Engineer: The target is a DUF3945 domain-containing protein from Bacteroidota: MKLKAIKFFSPEENVSKTKEAAKEAPLPTGYISNSGKLVFPATALRDLGIDPESTKFKIGTQEGKRKIKSVYLIPSTSSDQTFSFEKSGRGHVIPLAIILKKGNVNFESEKLIFKISTFDFDQTTKGFELAIEADAPKPEYTGKPRGRKPRQQAE

The starting design is a 71-residue minibinder: GEEEEEEEEAELREQLEDLVERAVHWELEAMQNRVARQRGAGESDAAFKRRMDRAVDAFMDRKMREYLAQQ

Backbone model:
């Protein structure tokens, strides 16, 4: 006697994924400066739990692509071949102009942002993907910003 | 209560500041470069940082007021 191969669904599978999976708050967002620096607002670093004074990264891109679409930041405890934040104005930056130019990122001719997501690099390390997008102008006077999330205080 | 409203207002202001900064960052960087070019050889790193921080704050305060006046 064979048991039937029945797949059961959870109620969460019956919810719109175009909103539910990604939509509690906008992804933390930075921008690429006119001089080719990755600029991280304090709000983005806080939302990601990144301490810019103590965090170093290995930085990479997707192999086999001429145009960089995403930059990958992998935290590293070693200082060997790593990048560090520099404090700049109200936020922190990572200079990357030569790498971005070689990857055909047109930061001198258009305004670019990056949206930050996390991924598992290995069993003990979470990486960050900086997905580069054109910064589309939007009217900001349709109402007050409302996507606020409760934040943990620093620390 | 009033403390919750103040914290909520501060968070909304911070979010607005980030959006405005993103909209004006080419002008902001141009201003920062002008301030850096004016640095004298005898200015300490700490004094330069304080002067730059004040310049950035003043720039952003003006841009925030201009944004709100366009409402």
């Amino acid at each position: 006697m064979k048991l039937k191969a029945i797949k059961f669904f959870s109620p969460e599978e019956n919810v719109s994924k175009t909103k539910e999976a990604a939509k509690e708050a906008p992804l933390p967002t930075g921008y690429i400066s006119n001089s080719g620096k990755l600029v991280f607002p304090a709000t983005a670093l806080r939302d990601l739990g990144i301490d810019p004074e103590s965090t170093k990264f290995k930085i990479g891109t997707q192999e086999g692509k001429r145009k960089i679409k995403s930059v990958y930041l992998i935290p590293s405890t070693s200082s060997d071949q790593t990048f560090s934040f520099e404090k700049s104005g109200r936020g922190h930056v990572i200079p990357l102009a030569i790498i971005l130019k070689k990857g055909n990122v047109n930061f001198e001719s258009e305004k670019l942002i990056f949206k930050i997501s996390t991924f598992d690099f290995d069993q003990t390390t979470k990486g960050f993907e900086l997905a580069i997008e054109a910064d589309a102008p939007k009217p900001e006077y349709t109402g007050k910003p409302r996507g606020r999330k409760p934040r943990q205080q620093a620390e | 209560g009033e403390e919750e409203e103040e914290e909520e207002e501060a968070e909304l202001r911070e979010q607005l500041e980030d959006l405005v900064e993103r909209a004006v960052h080419w002008e902001l960087e141009a201003m920062q470069n002008r301030v850096a070019r004016q640095r004298g050889a005898g200015e300490s790193d700490a004094a330069f940082k304080r002067r730059m921080d004040r310049a950035v704050d003043a720039f952003m305060d003006r841009k925030m007021r201009e944004y709100l006046a366009q409402q």

How does it sit?

Analyst: All structures and binding effects here are computed, not measured, and may be mistaken. The binder's first helix makes most contacts. Its Glu14 and Asp18 meet target Thr43, its Glu21, Arg22 and His25 gather around target Tyr31, and its Glu29 reaches target Ser35. Its second helix rests Val56 against target Arg90.

Engineer: What do E17S and H25E do? Binder Glu17 forms a salt bridge with target Arg90, and His25 lies against target Tyr31 and Ser33.

Analyst: They are predicted to be very harmful, leaving no reliable pose. Trading a ring for a carboxylate beside target Tyr31 may cost packing, though neither edit is isolated.

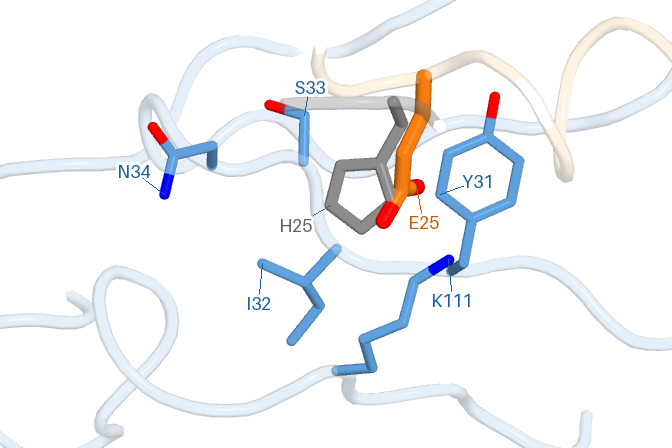
H25E near target Tyr31, Ser33 and Asn34, with the old side chain gray, the new one orange and target residues blue. These views use one predicted model apiece and draw its polar contacts as dashes; the text counts only contacts that most of the models share.

Engineer: And E29N with Q71H? Binder Glu29 hydrogen-bonds to target Asn34 and Ser35, while Gln71 has no lasting contact.

Analyst: The variant ranks far lower and cannot be placed with confidence. Asparagine, shorter and neutral, probably holds that target loop less well.

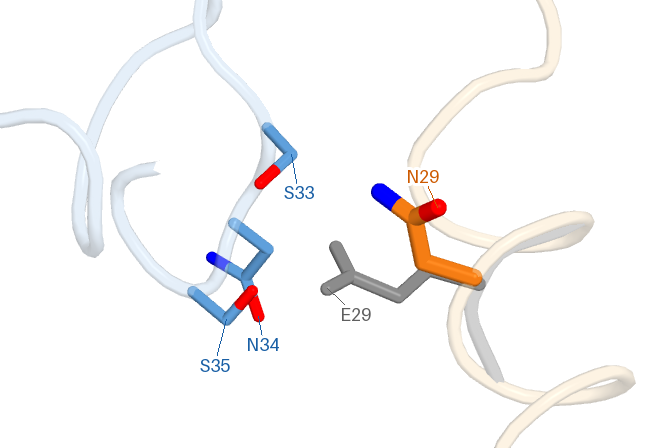
E29N laid onto the earlier pose, beside target Ser33, Asn34 and Ser35.

Engineer: What about Q15R, E21Q, H25Y and Q32E? Binder Gln15 has no steady partner, Glu21 engages target Tyr31 and Arg90, His25 meets target Tyr31 and Ser33, and Gln32 grazes target Gly89.

Analyst: This comes out ahead in the prediction and becomes the working design. In a shifted pose, binder Tyr25 lies against target Tyr31, Ser33 and Val39 and hydrogen-bonds to target Ser88. Binder Glu32 bonds to target Ser88 and the Gly89 backbone, and Gln21 to the target's Arg90 backbone, while Arg15 stays free. Binder Glu29 and Asp53 gain salt bridges to target Lys37 and Lys87, respectively. A fuller grip around target Ser88 plausibly explains the gain, though no single edit can claim it.

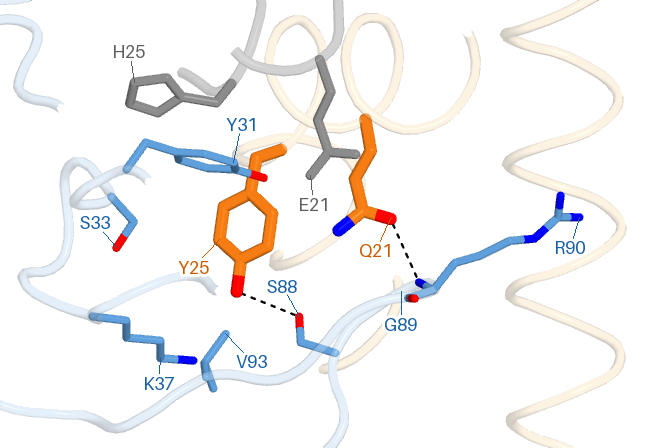
H25Y and E21Q with target Tyr31, Ser33, Ser88 and Arg90.

Engineer: How do D18I and D53P fare? Binder Asp18 touches target Pro41 and hydrogen-bonds to Thr43, and binder Asp53 pairs with target Lys87.

Analyst: They bring a large predicted loss, with no dependable pose. Isoleucine's side chain cannot hydrogen-bond, and proline removes a charge and may distort the second helix. Either could be responsible.

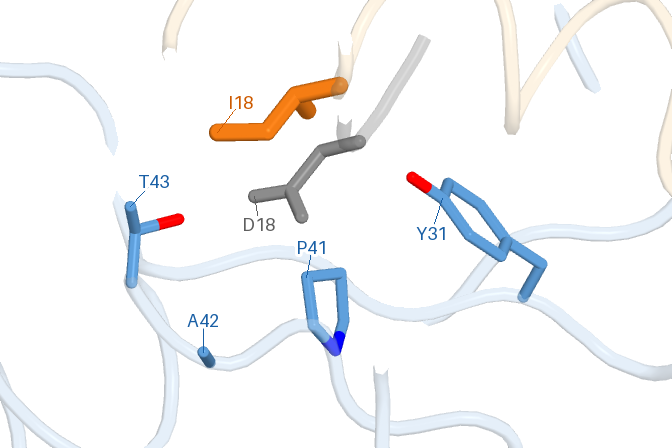
D18I with target Pro41, Ala42 and Thr43.

Engineer: Take E29K, K49M and D53E. Binder Glu29 holds target Ser35 and Lys37, while binder Lys49 sits near target Lys87, the partner of Asp53.

Analyst: The prediction puts this far behind and finds no convincing placement. The charge reversal is a likely contributor, since binder Lys29 would face target Lys37.

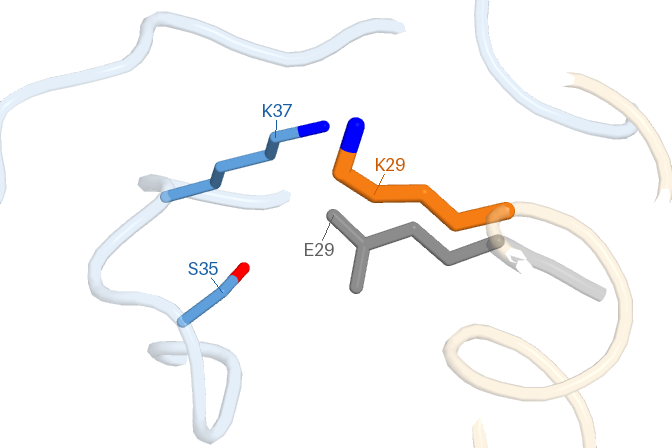
E29K laid onto the earlier pose, beside target Ser35 and Lys37.

Engineer: Suppose E14T accompanies E29N. Binder Glu14 touches target Thr43 and pairs with Arg46, and binder Glu29 has those same partners.

Analyst: That ranks lower. Binder Thr14 only brushes target Ala42 and Thr43, and binder Asn29 grazes target Asn34. Packing on target Ser88 and Gly89 also thins, suggesting that glutamate at binder position 29 helps seat this end of the helix.

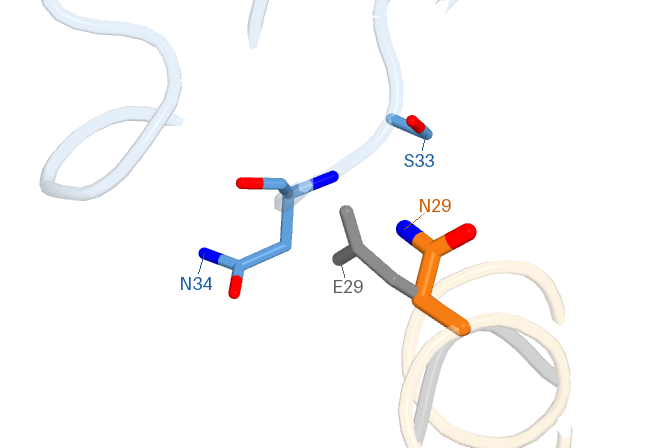
E29N near target Ser33 and Asn34, with the old binder laid onto the new pose.

Engineer: What of E14K, R22W, L28F and D61P? Binder Glu14, Arg22 and Asp61 pair with target Arg46, Asp135 and Arg90, respectively. Arg22 also touches target Tyr31, and Leu28 covers target Gly89.

Analyst: The set is predicted to be very harmful, and no clear pose emerges. Lysine near target Arg46, bulkier rings and a proline within a helix are all plausible causes.

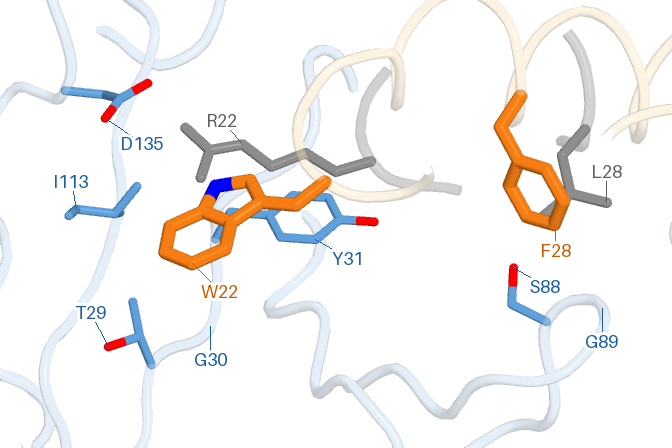
R22W and L28F with target Tyr31, Gly89 and Asp135.

Engineer: And L28Q with V56T? Both original binder residues rest on target Gly89.

Analyst: This ranks far lower. The pose shifts, binder Gln28 loses contact and Tyr25 leaves target Val39, though binder Thr56 still meets target Gly89. Making both side chains polar may loosen the packing, but the contacts don't explain so large a drop.

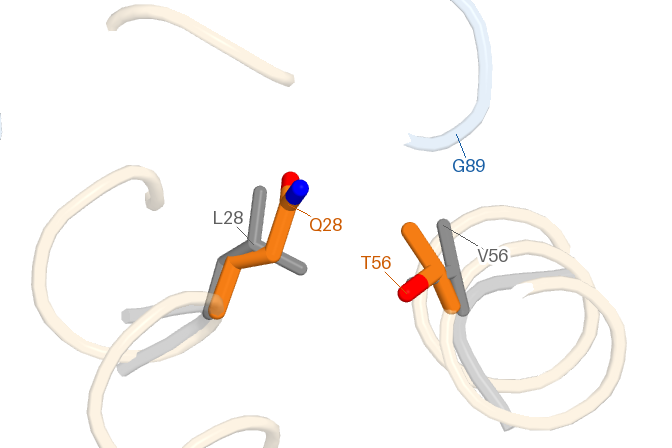
V56T and L28Q around target Gly89, with the old binder laid onto the new pose.

Engineer: Consider Y25T, E32K, D53N and D61P. Binder Tyr25 spans target Tyr31 to Ser88, Glu32 bonds to target Ser88 and Gly89, and binder Asp53 and Asp61 pair with target Lys87 and Arg90.

Analyst: The predicted loss is large, with no trustworthy pose. Removing the ring along with acids facing a basic stretch probably strips away too much, and proline may compound it.

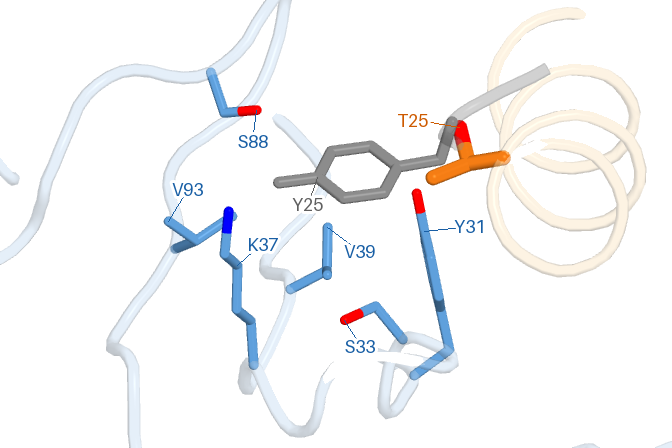
Y25T with target Tyr31, Ser33, Val39 and Ser88.

Engineer: How about E14Q, L28M, E32N and D53A? The old residues contact target Thr43 and Arg46, and the stretch from Lys87 to Gly89.

Analyst: It comes out far behind in the prediction. Binder Gln14 still touches target Thr43, but Met28 and Ala53 lack steady partners, and Asn32 scarcely reaches target Ser88. The pose shifts and binder Tyr25 loses that serine too, so a weakened hold on this stretch seems likely.

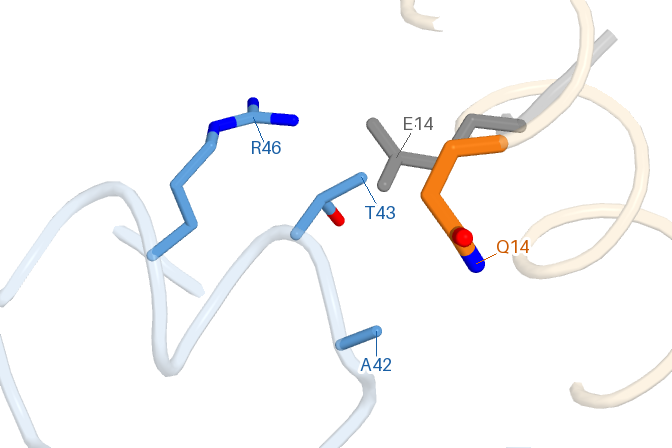
E14Q with target Ala42, Thr43 and Arg46.

Engineer: What happens with R22V, L28Y and M60Q? Binder Arg22 meets target Tyr31 and Asp135, Leu28 covers target Gly89, and Met60 leans on target Arg90.

Analyst: They are predicted to be harmful. In an altered pose, binder Val22 only skims target Tyr31 and its surroundings, while binder Tyr28 and Gln60 hold nothing steadily. Valine lacks arginine's reach and charge, which may contribute.

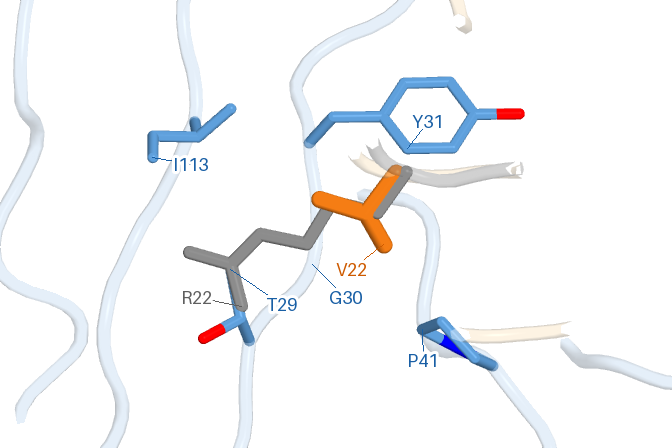
R22V near target Tyr31, Pro41 and Ile113, with the old binder laid onto the new pose.

Engineer: And Y25F with L28K? Binder Tyr25 nestles by target Tyr31, Ser33 and Val39 and bonds to Ser88, while binder Leu28 touches target Gly89.

Analyst: The pair is predicted to be harmless, ranking about level, so the working design stays. Binder Phe25 keeps target Tyr31 and Val39, and binder Lys28 is free. The pose shifts, costing binder Glu29 its bonds, but Trp26 gains target Lys111, Leu112 and Asp135, which may compensate.

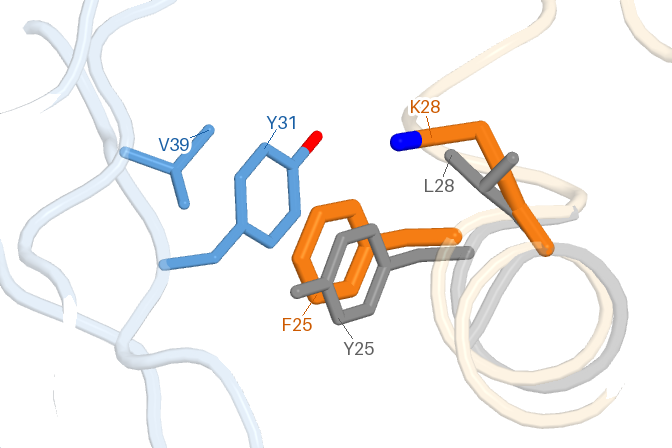
Y25F and L28K with target Tyr31 and Val39, the old binder laid onto the new pose.

Engineer: Take E14Q, E17Y, Y25W and D61W. Binder Glu14 pairs with target Arg46, Glu17 and Asp61 with target Arg90, and Tyr25 sits as before.

Analyst: That variant ranks far lower. Binder Gln14 touches target Ala42 and Thr43, Tyr17 grazes target Gly89 and Arg90, and Trp61 has no partner. Binder Trp25 keeps target Tyr31 but moves toward Lys111 and Ile113 as the pose shifts. Its larger ring may not fit tyrosine's site, though the other edits cloud that reading.

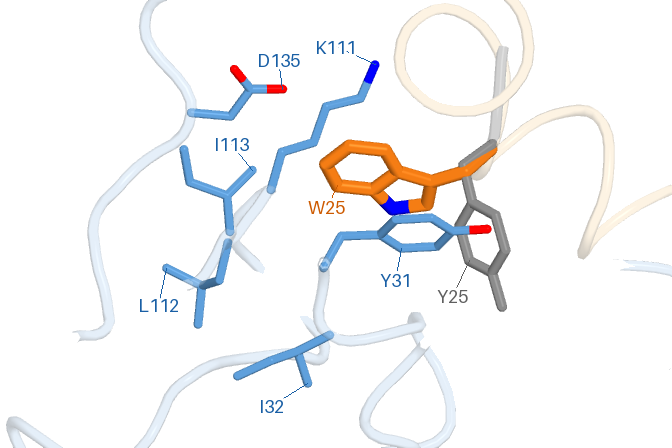
Y25W near target Tyr31, Lys111 and Ile113, with the old binder laid onto the new pose.

Engineer: What about E17S and N33D? Binder Glu17 pairs with target Arg90, and binder Asn33 makes no regular contact.

Analyst: They give a predicted gain and enter the working design. Binder Ser17 just brushes target Arg90, Asp33 stays free, and Asp18 gains a hydrogen bond to the target's Ala42 backbone. The salt bridge appears dispensable, and the helix may settle better, but the edited residues' own contacts don't explain the gain.

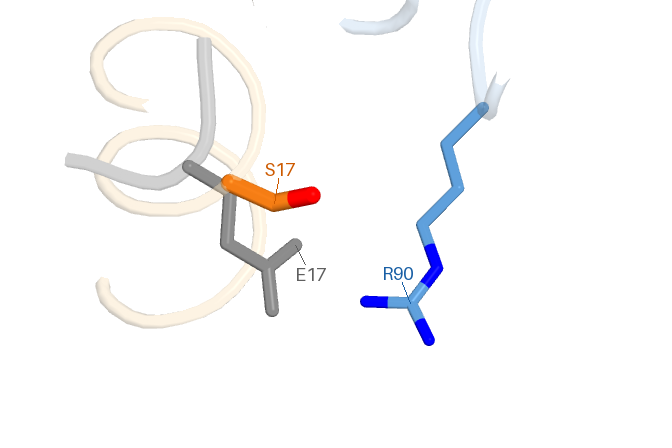
E17S beside target Arg90.

Engineer: Consider E11F, D18K, E29N and V56R. Binder Glu11 grazes target Arg46, Asp18 bonds to target Ala42 and Thr43, Glu29 holds target Ser35 and Lys37, and Val56 touches target Gly89.

Analyst: This falls far behind in the prediction, without a credible pose. Aspartate can accept hydrogen bonds from backbone amides at the start of a target helix, and lysine cannot. That may matter, alongside the shortened binder residue 29 and added positive charge near target Arg90.

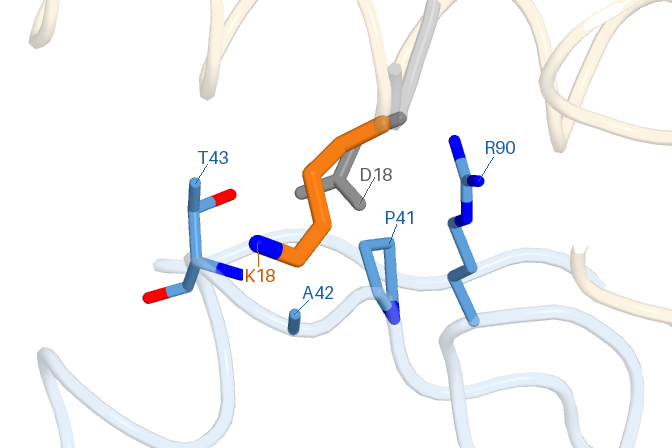
D18K laid onto the earlier pose, near target Pro41, Ala42 and Thr43.

Engineer: And E14A, K49R and Q70S? Binder Glu14 touches target Ala42 and Thr43 and pairs with Arg46. Binder Lys49 and Gln70 currently have no steady contacts.

Analyst: The variant ranks higher and becomes the working design. Binder Ala14 hardly reaches target Thr43, and binder Arg49 and Ser70 remain free. However, binder Arg15 now hydrogen-bonds to target Thr43 and pairs with target Asp47. The small alanine may make room for it, although that edit is not isolated.

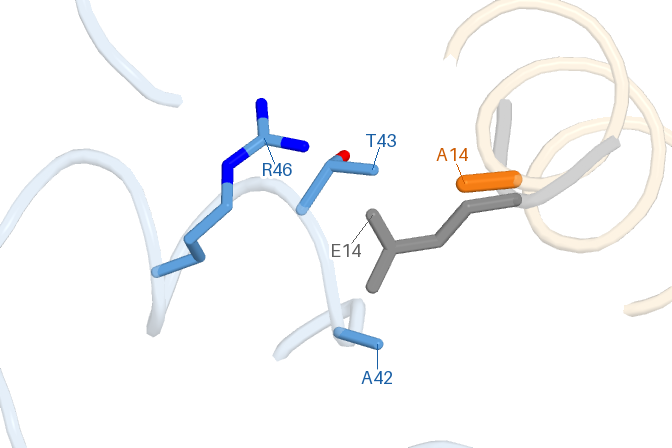
E14A with target Ala42, Thr43 and Arg46.

Engineer: Which design is best overall?

Analyst: That one, carrying E14A, Q15R, E17S, E21Q, H25Y, Q32E, N33D, K49R and Q70S. It ranks far above the start, with a confidently predicted interface: GEEEEEEEEAELRARLSDLVQRAVYWELEAMEDRVARQRGAGESDAAFRRRMDRAVDAFMDRKMREYLASQ

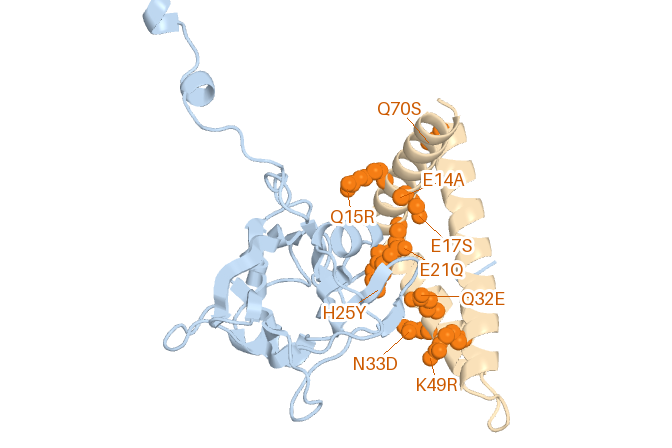
The final complex, with the target pale blue, the binder pale orange and side chains that differ from the start as orange spheres.

Engineer: So what does this target want from a binder?

Analyst: The predictions favor tyrosine at binder position 25, against target Tyr31, Val39 and Ser88, with phenylalanine apparently tolerated. They favor acids around it: binder Asp18 at target Thr43, Glu29 at target Ser35 and Lys37, Glu32 at target Ser88, Asp53 at target Lys87, and Asp57 and Asp61 at target Arg90. Binder Arg15 and Arg22 complement target Asp47 and Asp135, while binder Gln21 and the nonpolar Leu28, Val56 and Met60 enclose target Gly89 and Arg90. Small residues suit binder positions 14 and 17, so not every salt bridge needs keeping.

Because the edits come in groups, individual blame is tentative. Still, the predictions argue against replacing the binder's acids at 18, 29, 32 and 53, losing the ring at 25 or enlarging it to tryptophan, and putting proline in the second helix.